The target was a bacterial DUF4031 domain-containing protein.

Target sequence: MKPLNRKPRLTYYCDKNRHLVCTPYSRENLDKMADRLGIGRHWFHKHHYDIPARRIGEIMNKCTIVSSKDIVRIIRNEYE

Starting nanobody, numbered sequentially along the chain: EVQLVESGGGLVQAGGSLRLSCVASGITISGRTLAWYRQPPGNERDWVATIIKDVGVYADSVKGRFTVSRDNAKNTLYLQMNSLEPEDTATYYCWDHKLNIWGQGTLVTVSS

The predicted pose of the binder on its target:
């Protein structure tokens, strides 16, 4: 029996500037992450989503918090 | 019973500094997500800073001037406010994310 509603596995990362990305990194996966977190597309900013201020506690608890340098590495697919 | 009690507010000249304290009772603040909000006179409550997993996250208007921190031994959340501007005048509130509880607030007035 195949599972219904199977979703790809994503790992969420954020930094102290409320920049939110995921691995595996791609625009498609960023949009999937946003959908799962209930974040609208207007929070998207070139290479990342921003976390709404009112939802910091909810969303950042679901993330691995990393440096802004690490966010750049993830965007470049250079993060382990 | 859980309480958050802010203190350290007062009158300060522009360019000055203050440190606000929020003493918690009924909970242990270690590892908790806590925040500072402020309500300027006649305005809505605005987010200032959040501490989450010991990382400080700040509103753009206070970045580089304000620092949120905690002292687990004293069960106290701090907001260090430097380079104060008249626009920082507000009642400052401590907030606990998990329980959605607020302190009573402490008034900060920044004169020019």
């Amino acid at each position: 029996m195949k599972p219904l509603n199977r979703k790809p596995r994503l790992t969420y990362y954020c930094d102290k500037n409320r920049h939110l990305v995921c691995t595996p990194y791609s625009r498609e996966n960023l949009d999937k992450m946003a959908d799962r977190l209930g974040i609208g597309r207007h929070w998207f900013h070139k290479h990342h989503y921003d976390i709404p201020a009112r939802r910091i506690g909810e969303i950042m608890n679901k993330c691995t918090i990393v440096s802004s340098k690490d966010i750049v590495r993830i965007i470049r697919n250079e993060y382990e | 019973e859980v309480q958050l009690v802010e203190s350290g507010g007062g009158l300060v000249q522009a360019g000055g500094s203050l440190r606000l304290s929020c003493v918690a009772s009924g909970i242990t603040i270690s590892g908790r997500t806590l925040a500072w909000y402020r309500q300027p006179p006649g305005n809505e409550r605005d987010w200032v800073a959040t501490i989450i997993k010991d990382v400080g996250v700040y509103a753009d208007s206070v970045k580089g001037r304000f620092t949120v921190s905690r002292d687990n031994a004293k069960n106290t959340l701090y907001l260090q406010m430097n380079s104060l501007e008249p626009e920082d005048t507000a009642t400052y509130y401590c907030w606990d994310h998990k329980l959605n509880i607020w302190g009573q607030g402490t008034l900060v007035t920044v004169s020019s």

All structures and binding outcomes here came from prediction, not measurement.

The first mutant was Thr50Glu, and the change seemed to hurt predicted binding badly. Thr50, in the binder's CDR2, had rested against Ile56 in a target helix, and with glutamate there the model could not place the nanobody reliably. A longer, charged side chain was probably a poor partner for isoleucine, which offers nothing to compensate a buried carboxylate.

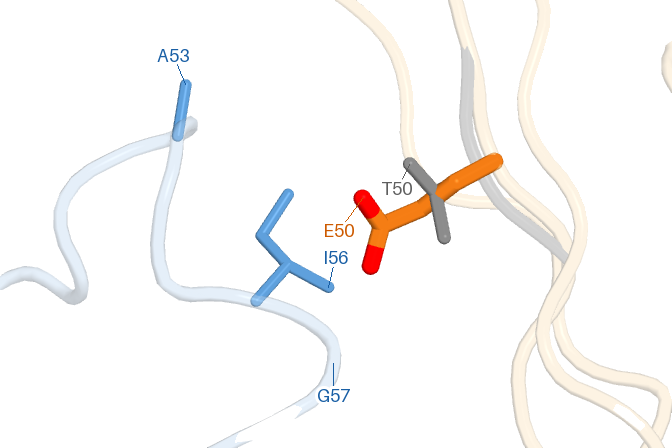
Thr50Glu overlaid on the earlier pose near target Ala53, Ile56 and Gly57, with the old side chain gray, the new one orange and target residues blue. Dashes in these pictures mark polar contacts in a single prediction; the discussion ignores those that don't recur across predictions.

His97Asp, in CDR3, was predicted to outperform the starting sequence and became the working design. The histidine had lain against target Gly57, whereas the aspartate only grazed Gly57 and Glu58. Lighter contact beside an acidic residue did not obviously explain a gain, though a small polar group may have suited the exposed backbone around the glycine better than a ring.

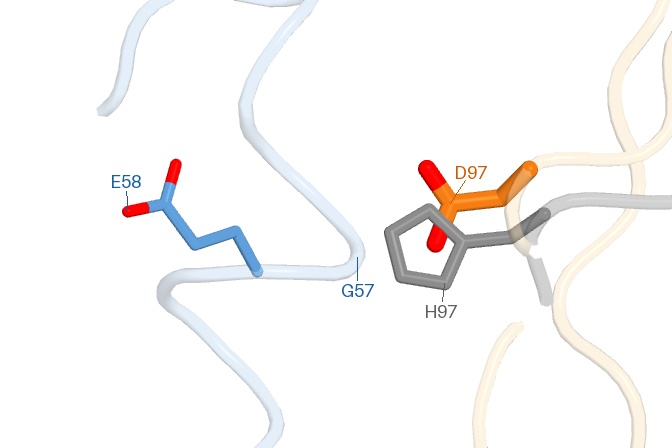
His97Asp beside target Gly57 and Glu58.

Ile52Leu + Asp97Thr was computed to destabilize the complex severely. The binder's Ile52, in CDR2, had packed against target Gly57 and Met60, with Asp97 at the edge of the same helix, but the mutant had no dependable binding pose. Leucine moved a branch point farther from the backbone and threonine removed a charge, and this pair alone could not show which mattered.

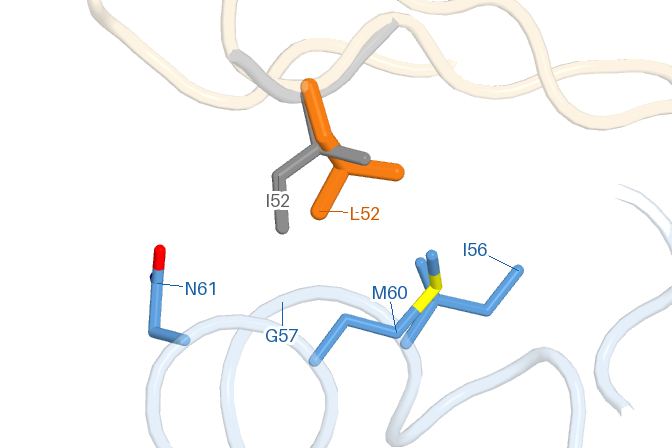
Ile52Leu superimposed on the earlier pose, with target Ile56, Gly57, Met60 and Asn61.

The Val57Gln change appeared to do serious harm to modelled binding. This CDR2 valine had touched target Arg18, Ile56 and Met60, bridging a strand and the helix. With glutamine, no convincing arrangement of the two proteins emerged. The likely problem was a longer, polar side chain in a spot lined largely by hydrocarbon.

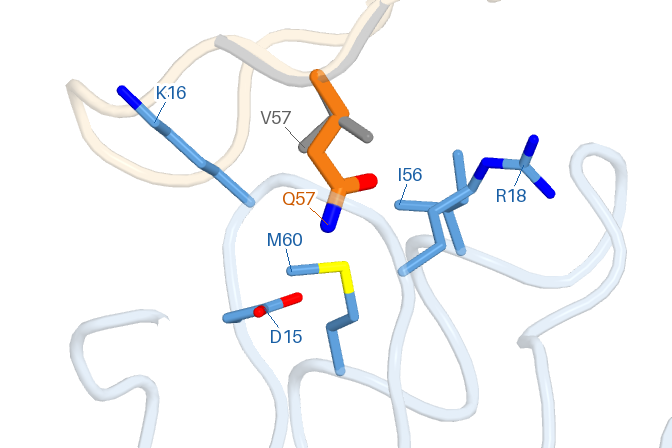
Val57Gln laid onto the earlier pose among target Asp15, Lys16, Arg18, Ile56 and Met60.

Thr33Tyr + Val55Phe fell far short of the working design in the prediction. The binder's Thr33, in CDR1, had sat against target Gly57, while its Val55, in CDR2, had brushed Lys16 and Ile65. With two aromatic rings added, the docking became uncertain. Crowding was plausible, but either ring could have been responsible.

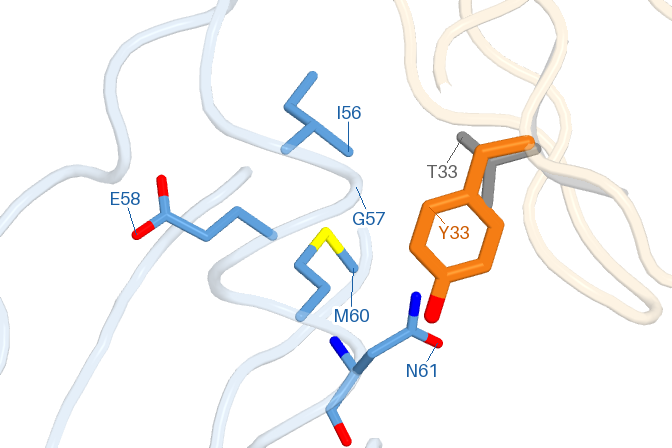
Thr33Tyr on the earlier pose, facing target Ile56, Gly57, Glu58, Met60 and Asn61.

Lys53Thr was predicted to make the complex much less stable. This CDR2 lysine had packed against target Ile65, and in the starting model it had also hydrogen-bonded to the backbone of Cys63. The mutant could not be positioned with confidence. Threonine was presumably too short to replace a side chain that offers both a long aliphatic stem and an amine able to reach backbone carbonyls.

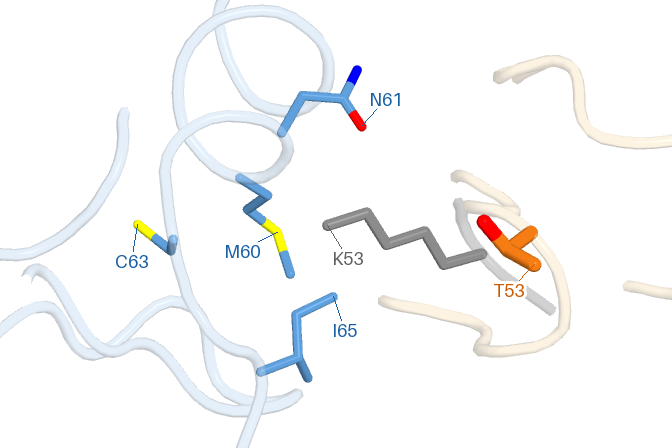
Lys53Thr overlaid on the earlier pose near target Met60, Asn61, Cys63 and Ile65.

The Gly56Thr change seemed to do nothing much for predicted binding. Both residues at this CDR2 position only skimmed target Lys16. Nearby, the binder's Val55 gained contact with target Ile65 while its Lys53 lost it, perhaps an even trade. The position apparently had room for a small side chain without rewarding it, and the glycine stayed.

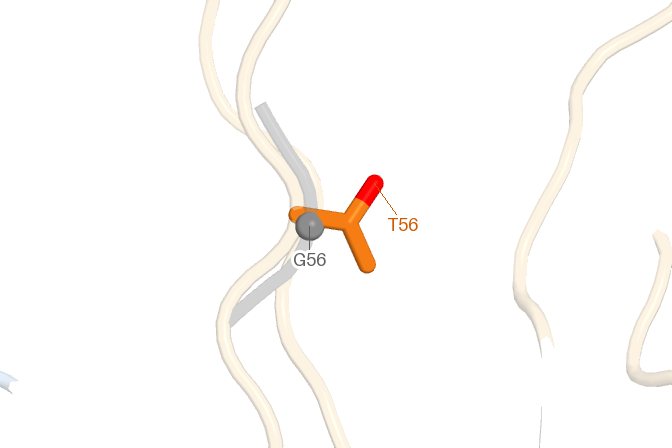
Gly56Thr, with no target residue near enough to be drawn.

Thr33Tyr, this time alone, was predicted to underperform the working design by a wide margin. The threonine's contact with target Gly57 gave way to a model with no trustworthy pose. Tyrosine was therefore sufficient to cause a loss like that of the earlier aromatic pair, leaving Val55Phe unjudged. Since glycine lets a partner approach the helix very closely, there was probably no space for a ring opposite it.

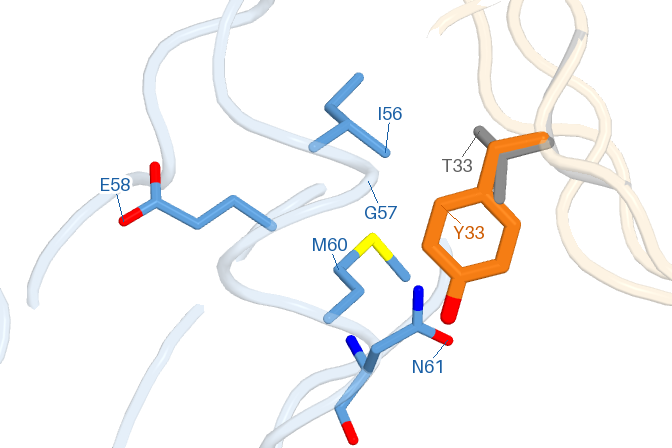
Thr33Tyr superimposed on the earlier pose, with target Ile56, Gly57, Glu58, Met60 and Asn61.

Thr33Gly + Leu99Ser was computed to stabilize the complex, and both changes entered the working design. The binder's Gly33 made only a glancing contact with target Gly57, and position 99 in CDR3 had no consistent target contact as either leucine or serine. The gains came elsewhere on the binder: Lys53 hydrogen-bonded to the backbone of target Asn61, Val55 packed against Ile65, and Asp97 settled against Gly57. Removing the threonine side chain may have let the loops sit closer, although neither change was tested separately.

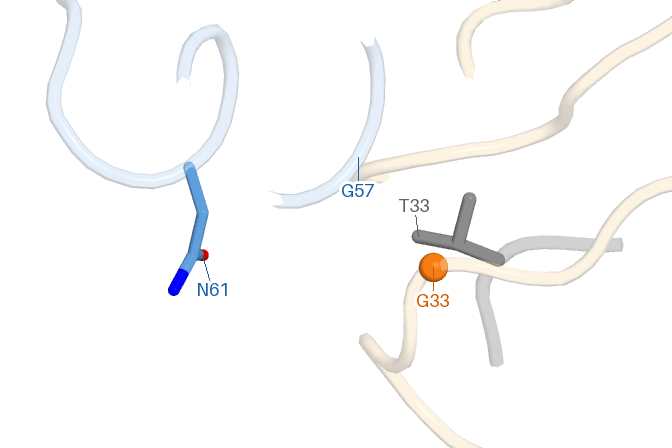
Thr33Gly next to target Gly57 and Asn61.

The Thr28Ile change made no apparent difference to modelled binding and was not kept. Neither side chain at this CDR1 position had lasting contact with the target, so the extra hydrophobic surface presumably had nothing to pack against.

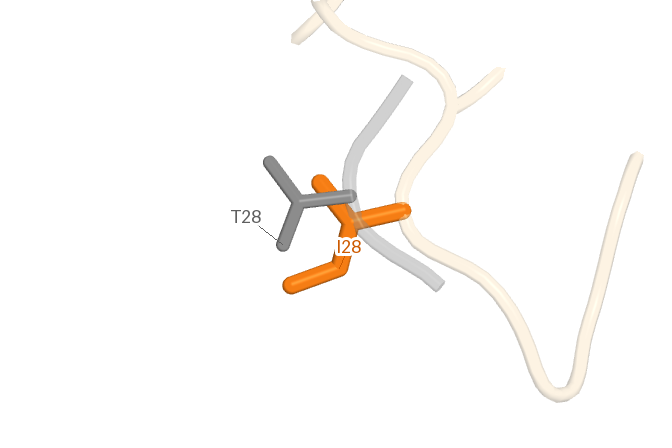
Thr28Ile, with no target residue within drawing range.

Asp97Leu ranked far below the working design in predicted binding. By this point the binder's Asp97 both touched target Gly57 and hydrogen-bonded to the backbone of Glu58. With leucine, the model no longer settled on a pose. Leucine has a similar branching pattern but no polar side-chain atoms, which suggested that this site needed a partner for the backbone more than it needed hydrophobic packing.

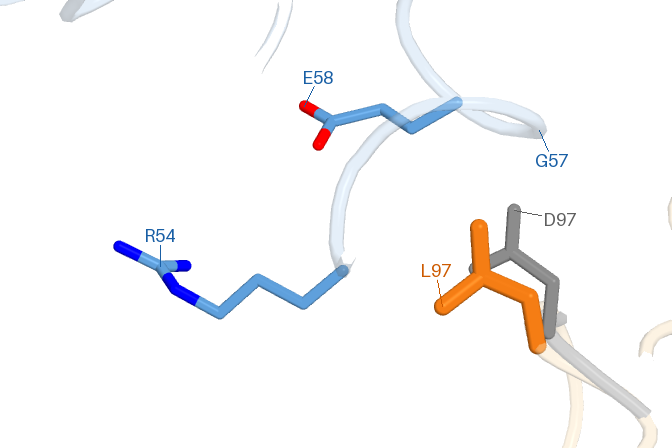
Asp97Leu laid onto the earlier pose beside target Arg54, Gly57 and Glu58.

Ile52Val was predicted to make the complex more stable and was carried forward. The binder's isoleucine had been touching target Gly57, Met60 and Asn61, and valine kept the first two contacts while giving up the third. It preserved the branch next to the backbone with one carbon fewer, so it may have fitted a tight space more comfortably.

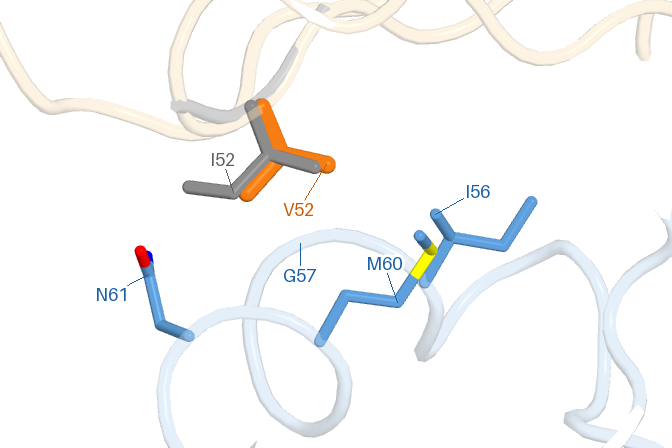
Ile52Val against target Ile56, Gly57, Met60 and Asn61.

The Gly33Thr + Asp97Asn changes seemed to hurt predicted binding a great deal. The restored Thr33 pressed on target Gly57 again, Asn97 only brushed Gly57 and Glu58 without the backbone hydrogen bond, and the binder's Val52 lost its contact with Gly57. Threonine may have held the helix farther away, or the neutral amide may have been a poorer partner than the carboxylate. The two effects could not be separated.

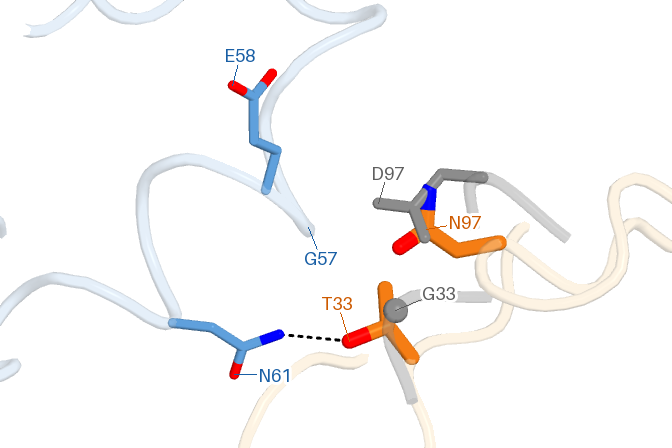
Asp97Asn and Gly33Thr with target Gly57, Glu58 and Asn61.

Val52Glu was expected to bind far worse than the working design. The binder's valine had fitted against target Gly57 and Met60, and the glutamate mutant yielded no credible docking. Both the extra length and the charge were probably unwelcome on this small nonpolar patch.

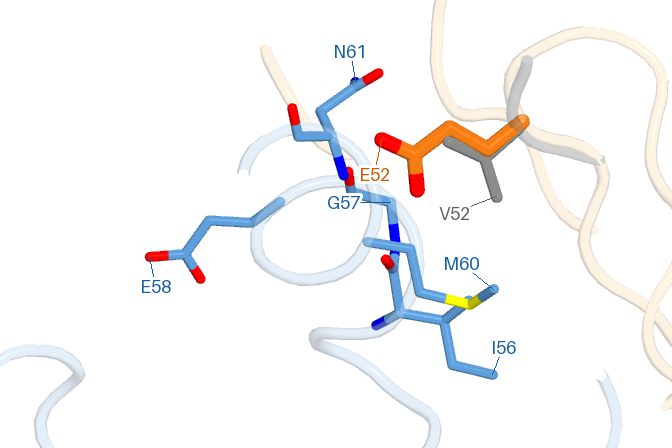
Val52Glu overlaid on the earlier pose near target Ile56, Gly57, Glu58, Met60 and Asn61.

Val52Leu was computed to destabilize the complex sharply. The valine's packing on target Gly57 and Met60 was again replaced by an uncertain pose, even though leucine is hydrophobic. Isoleucine, with the same atoms, had been tolerated, so shape seemed to matter: valine and isoleucine branch at the beta carbon, while leucine carries its bulk farther out. This also made leucine a plausible contributor to the earlier Ile52Leu + Asp97Thr result.

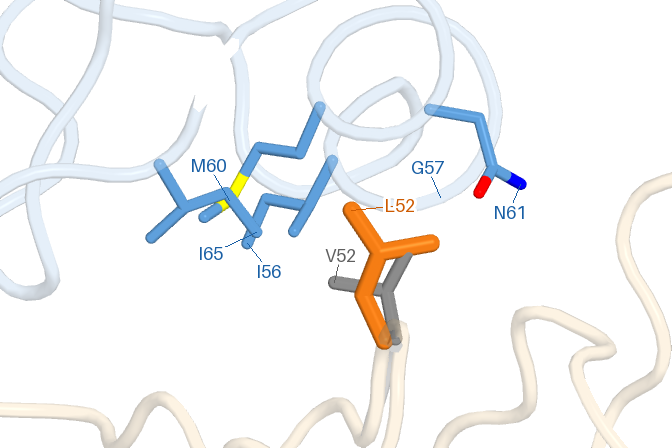
Val52Leu superimposed on the earlier pose, with target Ile56, Gly57, Met60, Asn61 and Ile65.

The Gly33Arg + Asp97Tyr changes appeared very damaging to predicted binding. The binder's Gly33 had left room for target Gly57, and its Asp97 had hydrogen-bonded to the Glu58 backbone. With two large side chains aimed at that stretch of helix, no reliable pose remained. Crowding and loss of the hydrogen bond were both plausible causes, and neither change could be blamed individually.

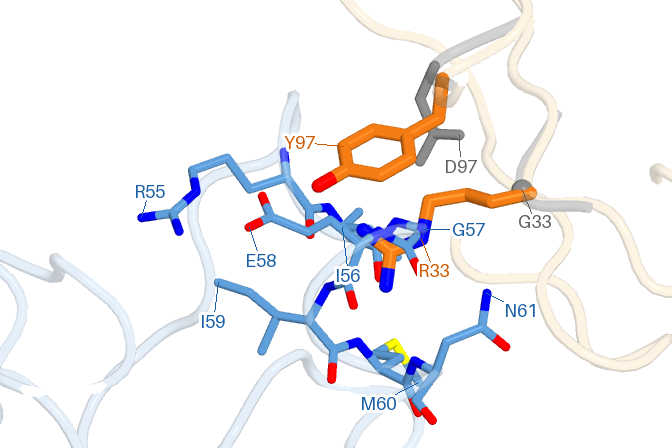
Asp97Tyr and Gly33Arg laid onto the earlier pose along target Arg55 through Asn61.

The best design overall carried Thr33Gly + Ile52Val + His97Asp + Leu99Ser. It was predicted to bind far better than the starting nanobody, with moderate confidence in the modelled interface.

Final sequence: EVQLVESGGGLVQAGGSLRLSCVASGITISGRGLAWYRQPPGNERDWVATIVKDVGVYADSVKGRFTVSRDNAKNTLYLQMNSLEPEDTATYYCWDDKSNIWGQGTLVTVSS

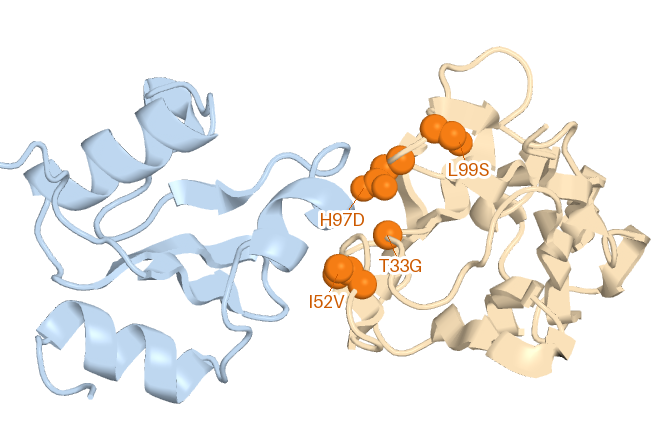
The whole final complex, with the target pale blue, the binder pale orange and the side chains that differ from the start shown as orange spheres.

For this target, the predictions favored a close fit of compact side chains against the helix bearing Ile56, Gly57 and Met60. On the binder, that meant Thr50 against Ile56, a small beta-branched Val52 against Gly57 and Met60, and Val57 spanning Arg18, Ile56 and Met60. Little bulk was favored at binder position 33, where glycine came out best, though only in company with Ser99.

Around that core, the models favored polar groups that reached target backbone: Asp97 to Glu58, and the long Lys53 to Asn61 and Cys63, with further packing on Ile65. The binder's Val55 touched target Lys16 and Ile65. In the framework, Trp47 lay on target Arg18, Ala53 and Ile56, and Lys63 hydrogen-bonded to Asn17, but neither was varied.

The changes to avoid, according to the predictions, were glutamate at binder positions 50 or 52, glutamine at 57, leucine at 52 or 97, a bulky ring at 33, and shortening Lys53 to threonine. The substitutions tried at binder positions 28 and 56 made little computed difference.